Fitting a Helical Minibinder to an Integrase Domain

A protein surface that mixes aromatic rings with amides, hydroxyls and lysines poses a double problem: a partner must cover the nonpolar parts without leaving polar groups stranded. Such a site was presented by an integrase DNA-binding domain-containing protein from Eubacteriales, here paired with a two-helix binder of 65 residues. No binding was measured for this account; structures and outcomes alike were computed.

Target sequence: MPKVRKDNKGRNLRPGETQRSDGSYMFVYKLGKKKKYIYDFDLASLRAKEKVLNRDSDDGIRTQEAMKITLNDMFKVLMDTKIQLKASTRANYEYLWNNYVKDEPFANIPLPNIRKSDILTFYTKLLKKGFAINSLESINNLIHPTLELAVDDDYIRKNPSKGVYRSLKTEGAGAPPKKRIALTMTQQKNFLRFISKSPMYSTGCLSWSCCSVQECVLRNVLA

Starting binder: SKLEKASDALKEMFMEMDKAYKKQMKKYEKEGDEKKMIKLEKQHFNYFMMYMKIMQILDKLIENQ

Backbone model:
Amino acid sequence: MPKVRKDNKGRNLRPGETQRSDGSYMFVYKLGKKKKYIYDFDLASLRAKEKVLNRDSDDGIRTQEAMKITLNDMFKVLMDTKIQLKASTRANYEYLWNNYVKDEPFANIPLPNIRKSDILTFYTKLLKKGFAINSLESINNLIHPTLELAVDDDYIRKNPSKGVYRSLKTEGAGAPPKKRIALTMTQQKNFLRFISKSPMYSTGCLSWSCCSVQECVLRNVLA
Amino acid sequence: SKLEKASDALKEMFMEMDKAYKKQMKKYEKEGDEKKMIKLEKQHFNYFMMYMKIMQILDKLIENQ
Repeated sequence: MPKVRKDNKGRNLRPGETQRSDGSYMFVYKLGKKKKYIYDFDLASLRAKEKVLNRDSDDGIRTQEAMKITLNDMFKVLMDTKIQLKASTRANYEYLWNNYVKDEPFANIPLPNIRKSDILTFYTKLLKKGFAINSLESINNLIHPTLELAVDDDYIRKNPSKGVYRSLKTEGAGAPPKKRIALTMTQQKNFLRFISKSPMYSTGCLSWSCCSVQECVLRNVLA
Repeated sequence: SKLEKASDALKEMFMEMDKAYKKQMKKYEKEGDEKKMIKLEKQHFNYFMMYMKIMQILDKLIENQ
């Protein structure tokens, strides 16, 4: 009969568990060919870590590494993988993230701690401000792929943003969506005309004020 | 190159609009006028979305010349 190892309180230790001379507990496991260790002064707490670690290790989930990575960090990784993006498109995605996502609480916590309700709360906040549901699609097209990359890189088991935008759109949340239409020539022309005349946005941008520059945009984009 | 000059000018225009937006937003925040802050944020977001679409069209036109 193999003898059961015990801690200083007489509790049986499991295979891979050891009580150290300072009274702390250690669990050793293999990840691939490397030995790894976790520690805790409380045996029950160590075993909770073992339970999470064993499930993640079996599925190849990198939970310990993911606790050091935020959504903002993961977005930077996503953008670094998109080598075919034009500079203007990259700048636009980064502008959108930095102004609407970067400072949100859920964007600044570890990836495994991001819950579906965090993302739902964020989208609901924007809808209560009067953002149209279709306008949120551009933000969701950054958040969802960022979290998909986190799944693909084995930092998290599943994407907490899955289905959140779609369910809000299906429920008719926020302002009623207008029929999907392409940006018309008239809408583009009205945008440029509005910017040129707006007192608040009447800036000192001399390049835009030039008639030949405005004419070039009108002729080639809107004509 | 006319298209490239137009693209650069539109980018500069948006950068000046963004600066003005952020300045006005700080003013409303200091005054505690949450209603005006929300209205301005929604309006500026819509302008950015239109800007982004126009820039995408310009990029395609430049690529094809």

Each mutant was compared with the template, the best design up to that point.

As a variant of the template, M52->Q was a weaker predicted binder. Both side chains, on the binder's second helix, lay against target N92. The amide gained no hydrogen bond there, so it may have paid for shedding water without compensation.

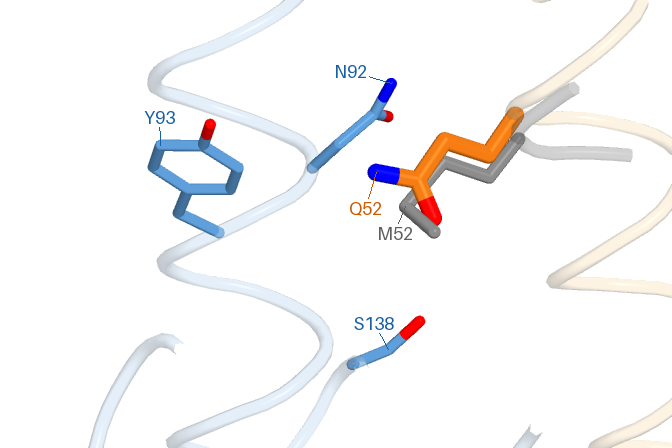
Binder M52->Q beside target N92, Y93 and S138, with the old side chain gray, the new one orange and target residues blue. In every panel, a dashed line is a polar contact in that particular model; the text counts only contacts that most of the models share.

All told, the mutant with F48->W and L61->I was predicted to bind far more weakly. Binder F48 had rested on target N92, Y95 and L96, and L61 on target N220, but the mutant could not be placed with confidence. The larger indole may have crowded its site, although neither mutation was tested alone.

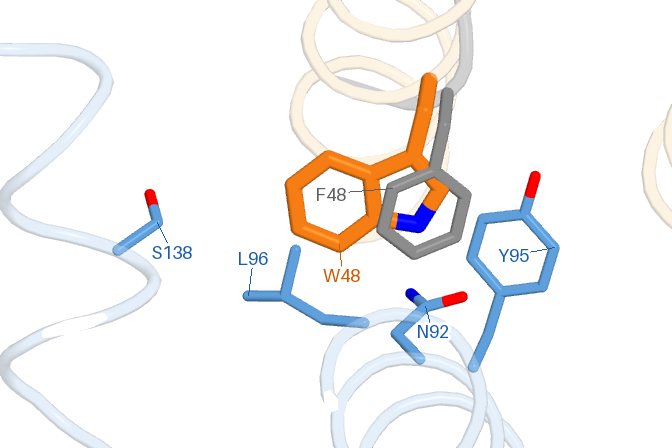
Binder F48->W with target N92, Y95, L96 and S138.

When the binder took on M49->L, its predicted engagement with the target was enhanced. This second-helix side chain moved from target S138 to S135. Leucine is less flexible than methionine and perhaps settled against the target helix at a lower entropic cost. The mutant became the template.

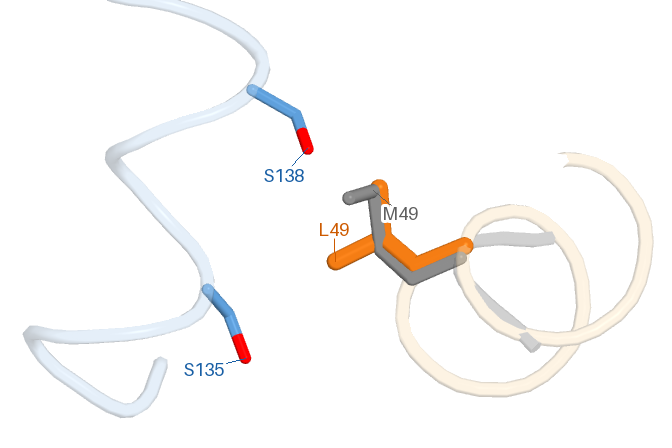
Binder M49->L with target S135 and S138.

Next came K42->V, which helped binding in the model. Lysine, on the second helix, had touched only target G130, whereas valine fitted against K129, G130 and F131. A compact nonpolar group probably suited this loop, and removing a positive charge near K129 may also have helped. V42 was carried forward with L49.

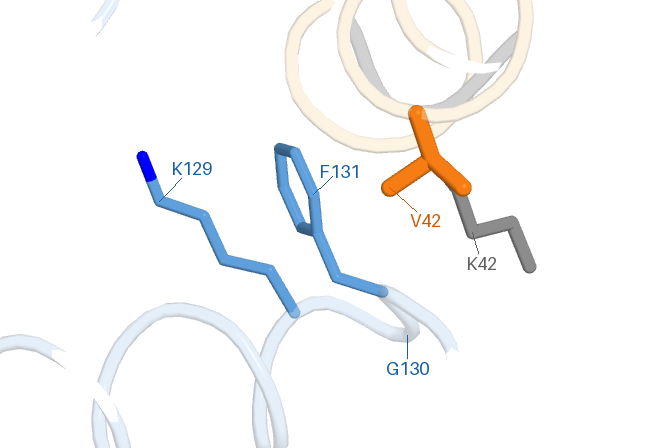
Binder K42->V with target K129, G130 and F131.

The binder carrying E41->Y roughly matched the template in predicted binding. Glutamate had formed a salt bridge with target K129 and touched F131. Tyrosine gave up the ion pair but lay against Y100, K129 and F131, while the backbone of binder F45 gained a hydrogen bond to target Y100. The gains seemingly offset the loss, and E41 was retained.

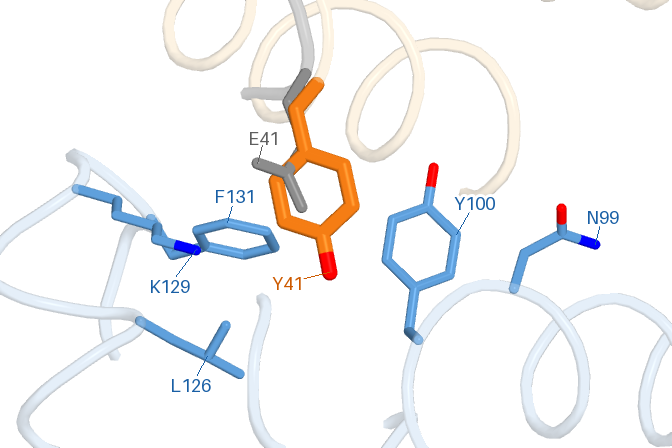
Binder E41->Y among target N99, Y100, L126, K129 and F131.

As a variant of the template, I57->T was predicted to be about equally effective. Isoleucine, late in the second helix, had leaned on target V221, which threonine only grazed. That nonpolar contact apparently contributed little, and the template stood.

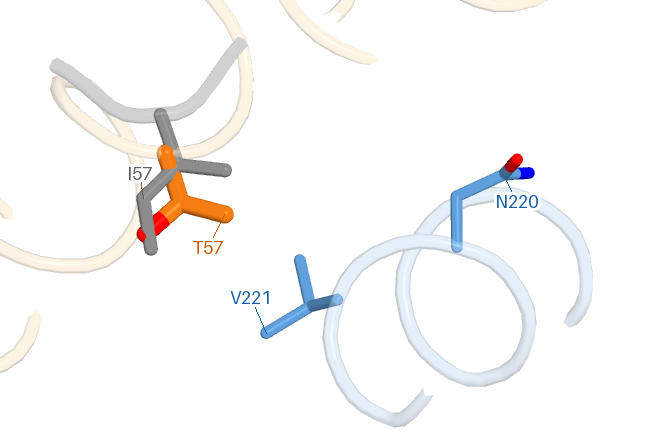
Binder I57->T near target N220 and V221.

Taken together, Y21->F and E63->L gave weaker predicted binding. Either ring at binder position 21 merely brushed target Y201, but leucine at the end of the second helix forfeited a salt bridge with target K86. The first helix also lost contacts, including the hydrogen bond from binder K22 to target N99. The missing ion pair was a plausible cause, though not an isolated one.

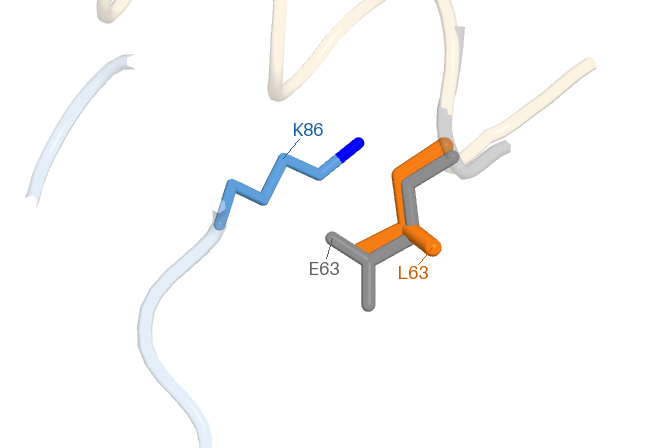
Binder E63->L beside target K86.

With D18->N and L49->Y in the binder, modelled engagement was impaired. Asparagine kept the first helix's hydrogen bond to target Y95, though without aspartate's charge. Tyrosine left target S135 for L183, and binder E12 lost its hydrogen bond to target S207. The ring may have been too large for leucine's place, but either mutation could have been responsible.

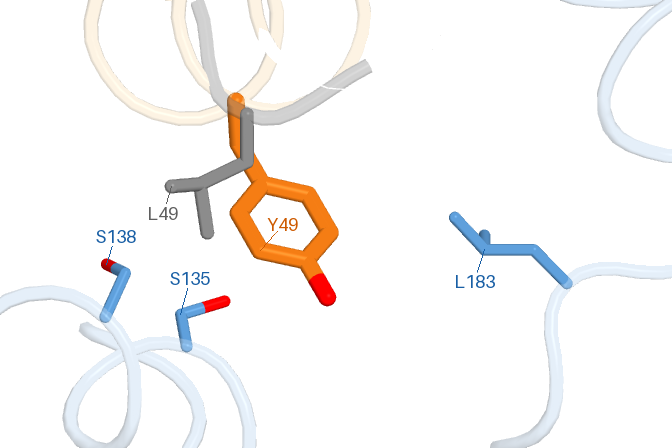
Binder L49->Y with target S135, S138 and L183.

The pairing of F45->L and D59->E hurt predicted binding. Binder F45 had spanned target L96, Y100, F131, S135 and I139, whereas leucine reached only Y100 and F131. Glutamate at 59 kept the hydrogen bond to target S88 but lost the backbone bond to K86. Other contacts came and went. An underfilled hydrophobic pocket offered one explanation, with the share of D59->E unknown.

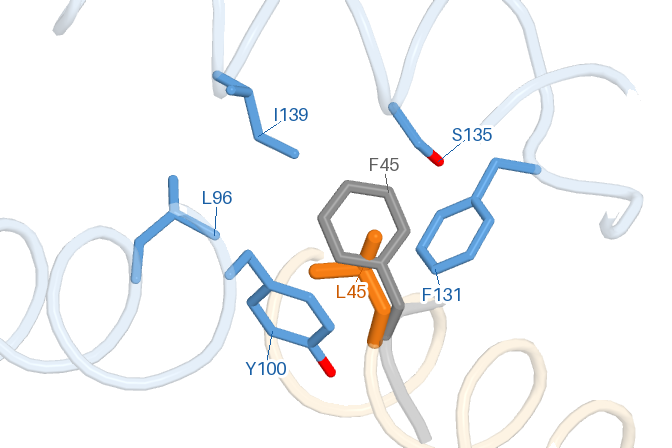
Binder F45->L among target L96, Y100, F131, S135 and I139.

Carrying E12->Y, the binder was computed to perform about as well as the template. A hydrogen bond to target S207 gave way to glancing contact with G204 and S207, and neighboring first-helix contacts rearranged. The bond seemed dispensable, but the mutation was not adopted.

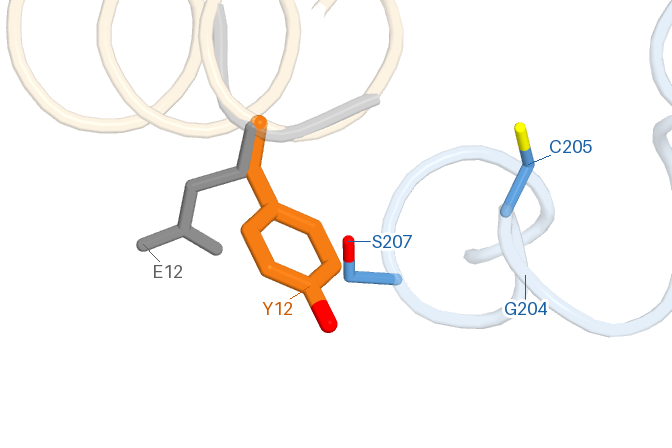
Binder E12->Y near target G204, C205 and S207.

The L61->Q variant was likewise an equally effective binder by prediction. Glutamine stayed against target N220 and added a hydrogen bond to its backbone, while binder L58 picked up target V217. Near the helix end, such a bond may do little more than replace one to water. L61 remained.

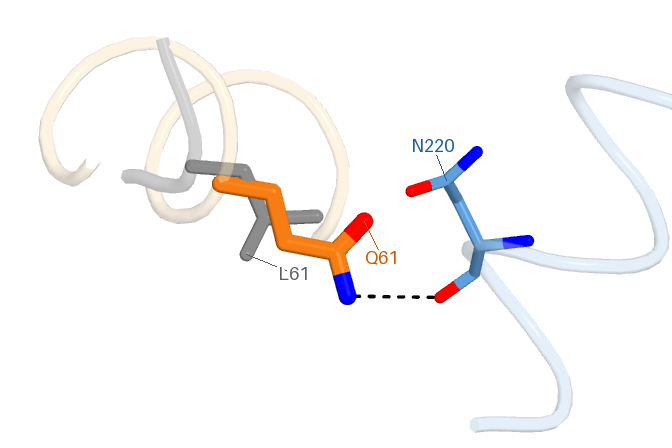
Binder L61->Q beside target N220.

All told, the K5->E mutant was expected to bind no differently. Neither side chain, early in the first helix, made lasting contact with the target, which probably explained the indifference to charge. Binder L58 gained contact with target V221, and the template was kept.

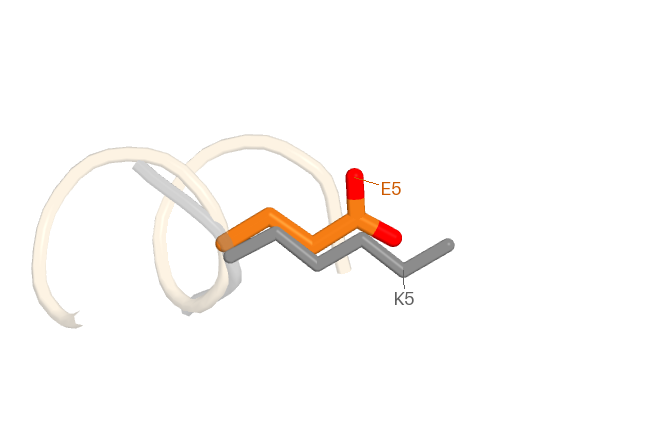
Binder K5->E, with no target residue close enough to be drawn.

When the binder took on M17->D and M55->T, predicted engagement was enhanced. Methionine 17, on the first helix, had lain against target I195 and Y201, while aspartate found no steady partner. On the second helix, M55 had only skimmed target S88 and N92, but threonine formed a hydrogen bond to N92. The binder shifted, and its A6, A9 and E12 lost contacts with target C216 and S207. The new bond or the new placement could have supplied the gain, and the mutations were not separated. Both entered the template.

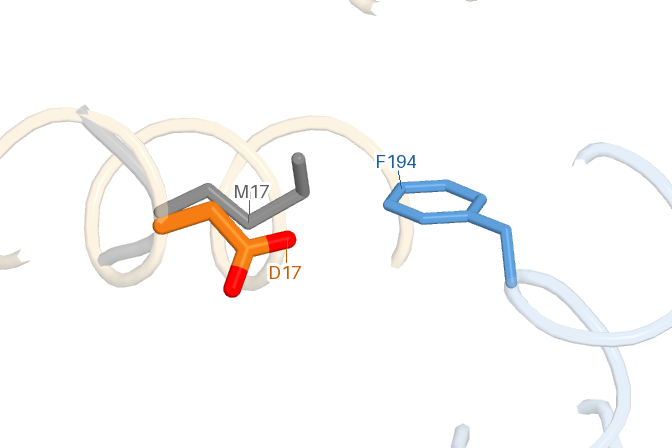
Binder M17->D near target F194, with the old binder laid onto the new pose.

Then came D17->W, which hurt binding in the model. Tryptophan restored contact with target Y201, and the binder moved again. Its E41 and H44 gained contacts around target Y95 and Y100, but K22 lost its hydrogen bond to N99 and M50 left L183. Accommodating the ring apparently cost more than it returned, so D17 stayed.

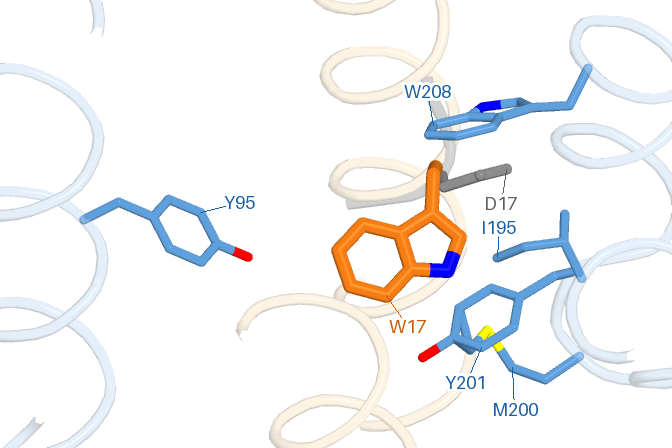
Binder D17->W with target Y95, I195, M200, Y201 and W208, the old binder laid onto the new pose.

The binder bearing A6->V about equalled the template in predicted binding. Alanine on the first helix had touched target Y201, while valine, in a shifted pose, had no consistent partner. This end of the helix seemed to matter little, and the mutation was not kept.

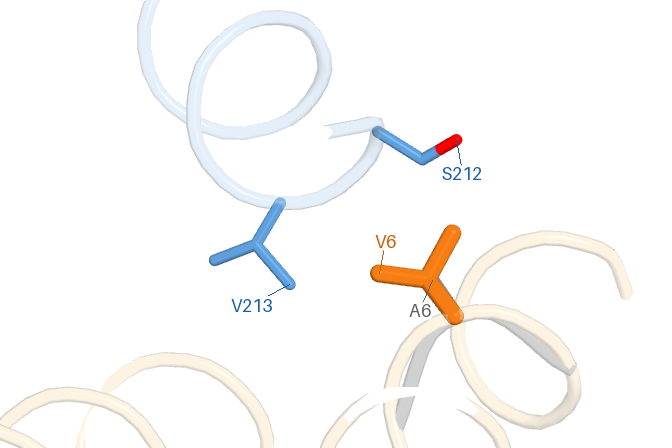
Binder A6->V near target S212 and V213, with the old binder laid onto the new pose.

The best design thus combined M17->D, K42->V, M49->L and M55->T. It was predicted to bind far better than the starting binder, through a confidently modelled interface.

Final binder: SKLEKASDALKEMFMEDDKAYKKQMKKYEKEGDEKKMIKLEVQHFNYFLMYMKITQILDKLIENQ

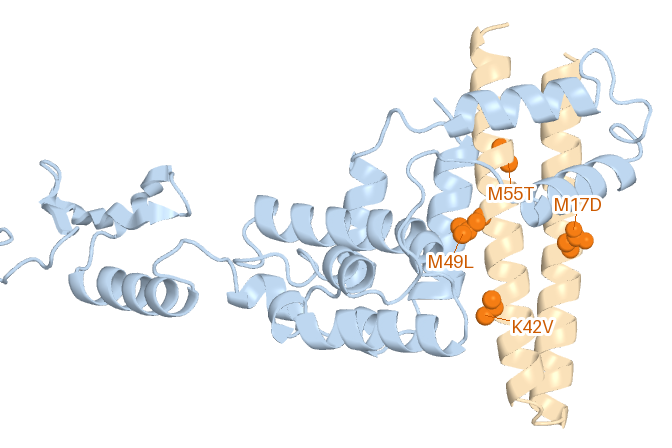
The final complex, with the target pale blue, the binder pale orange and side chains that differ from the start as orange spheres.

The predictions favored an interface carried mainly by the binder's second helix. Phenylalanines at 45 and 48 covered the target surface around Y95, L96, Y100 and F131, flanked by compact nonpolar residues: valine at 42 against the K129 to F131 stretch, and leucine at 49 against S135. Methionine was preferred to glutamine at 52. Polar contacts surrounded this core, joining binder D18 and H44 to target Y95, K22 to N99, T55 to N92, D59 to S88 and E63 to K86, although their individual worth was not established. Binder positions 5, 6, 12, 41, 57 and 61 tolerated the replacements tried.

The models argued against tryptophan at 17 and, less certainly because these mutations came with others, against larger rings at 48 or 49, a smaller residue at 45 and loss of the acid at 63.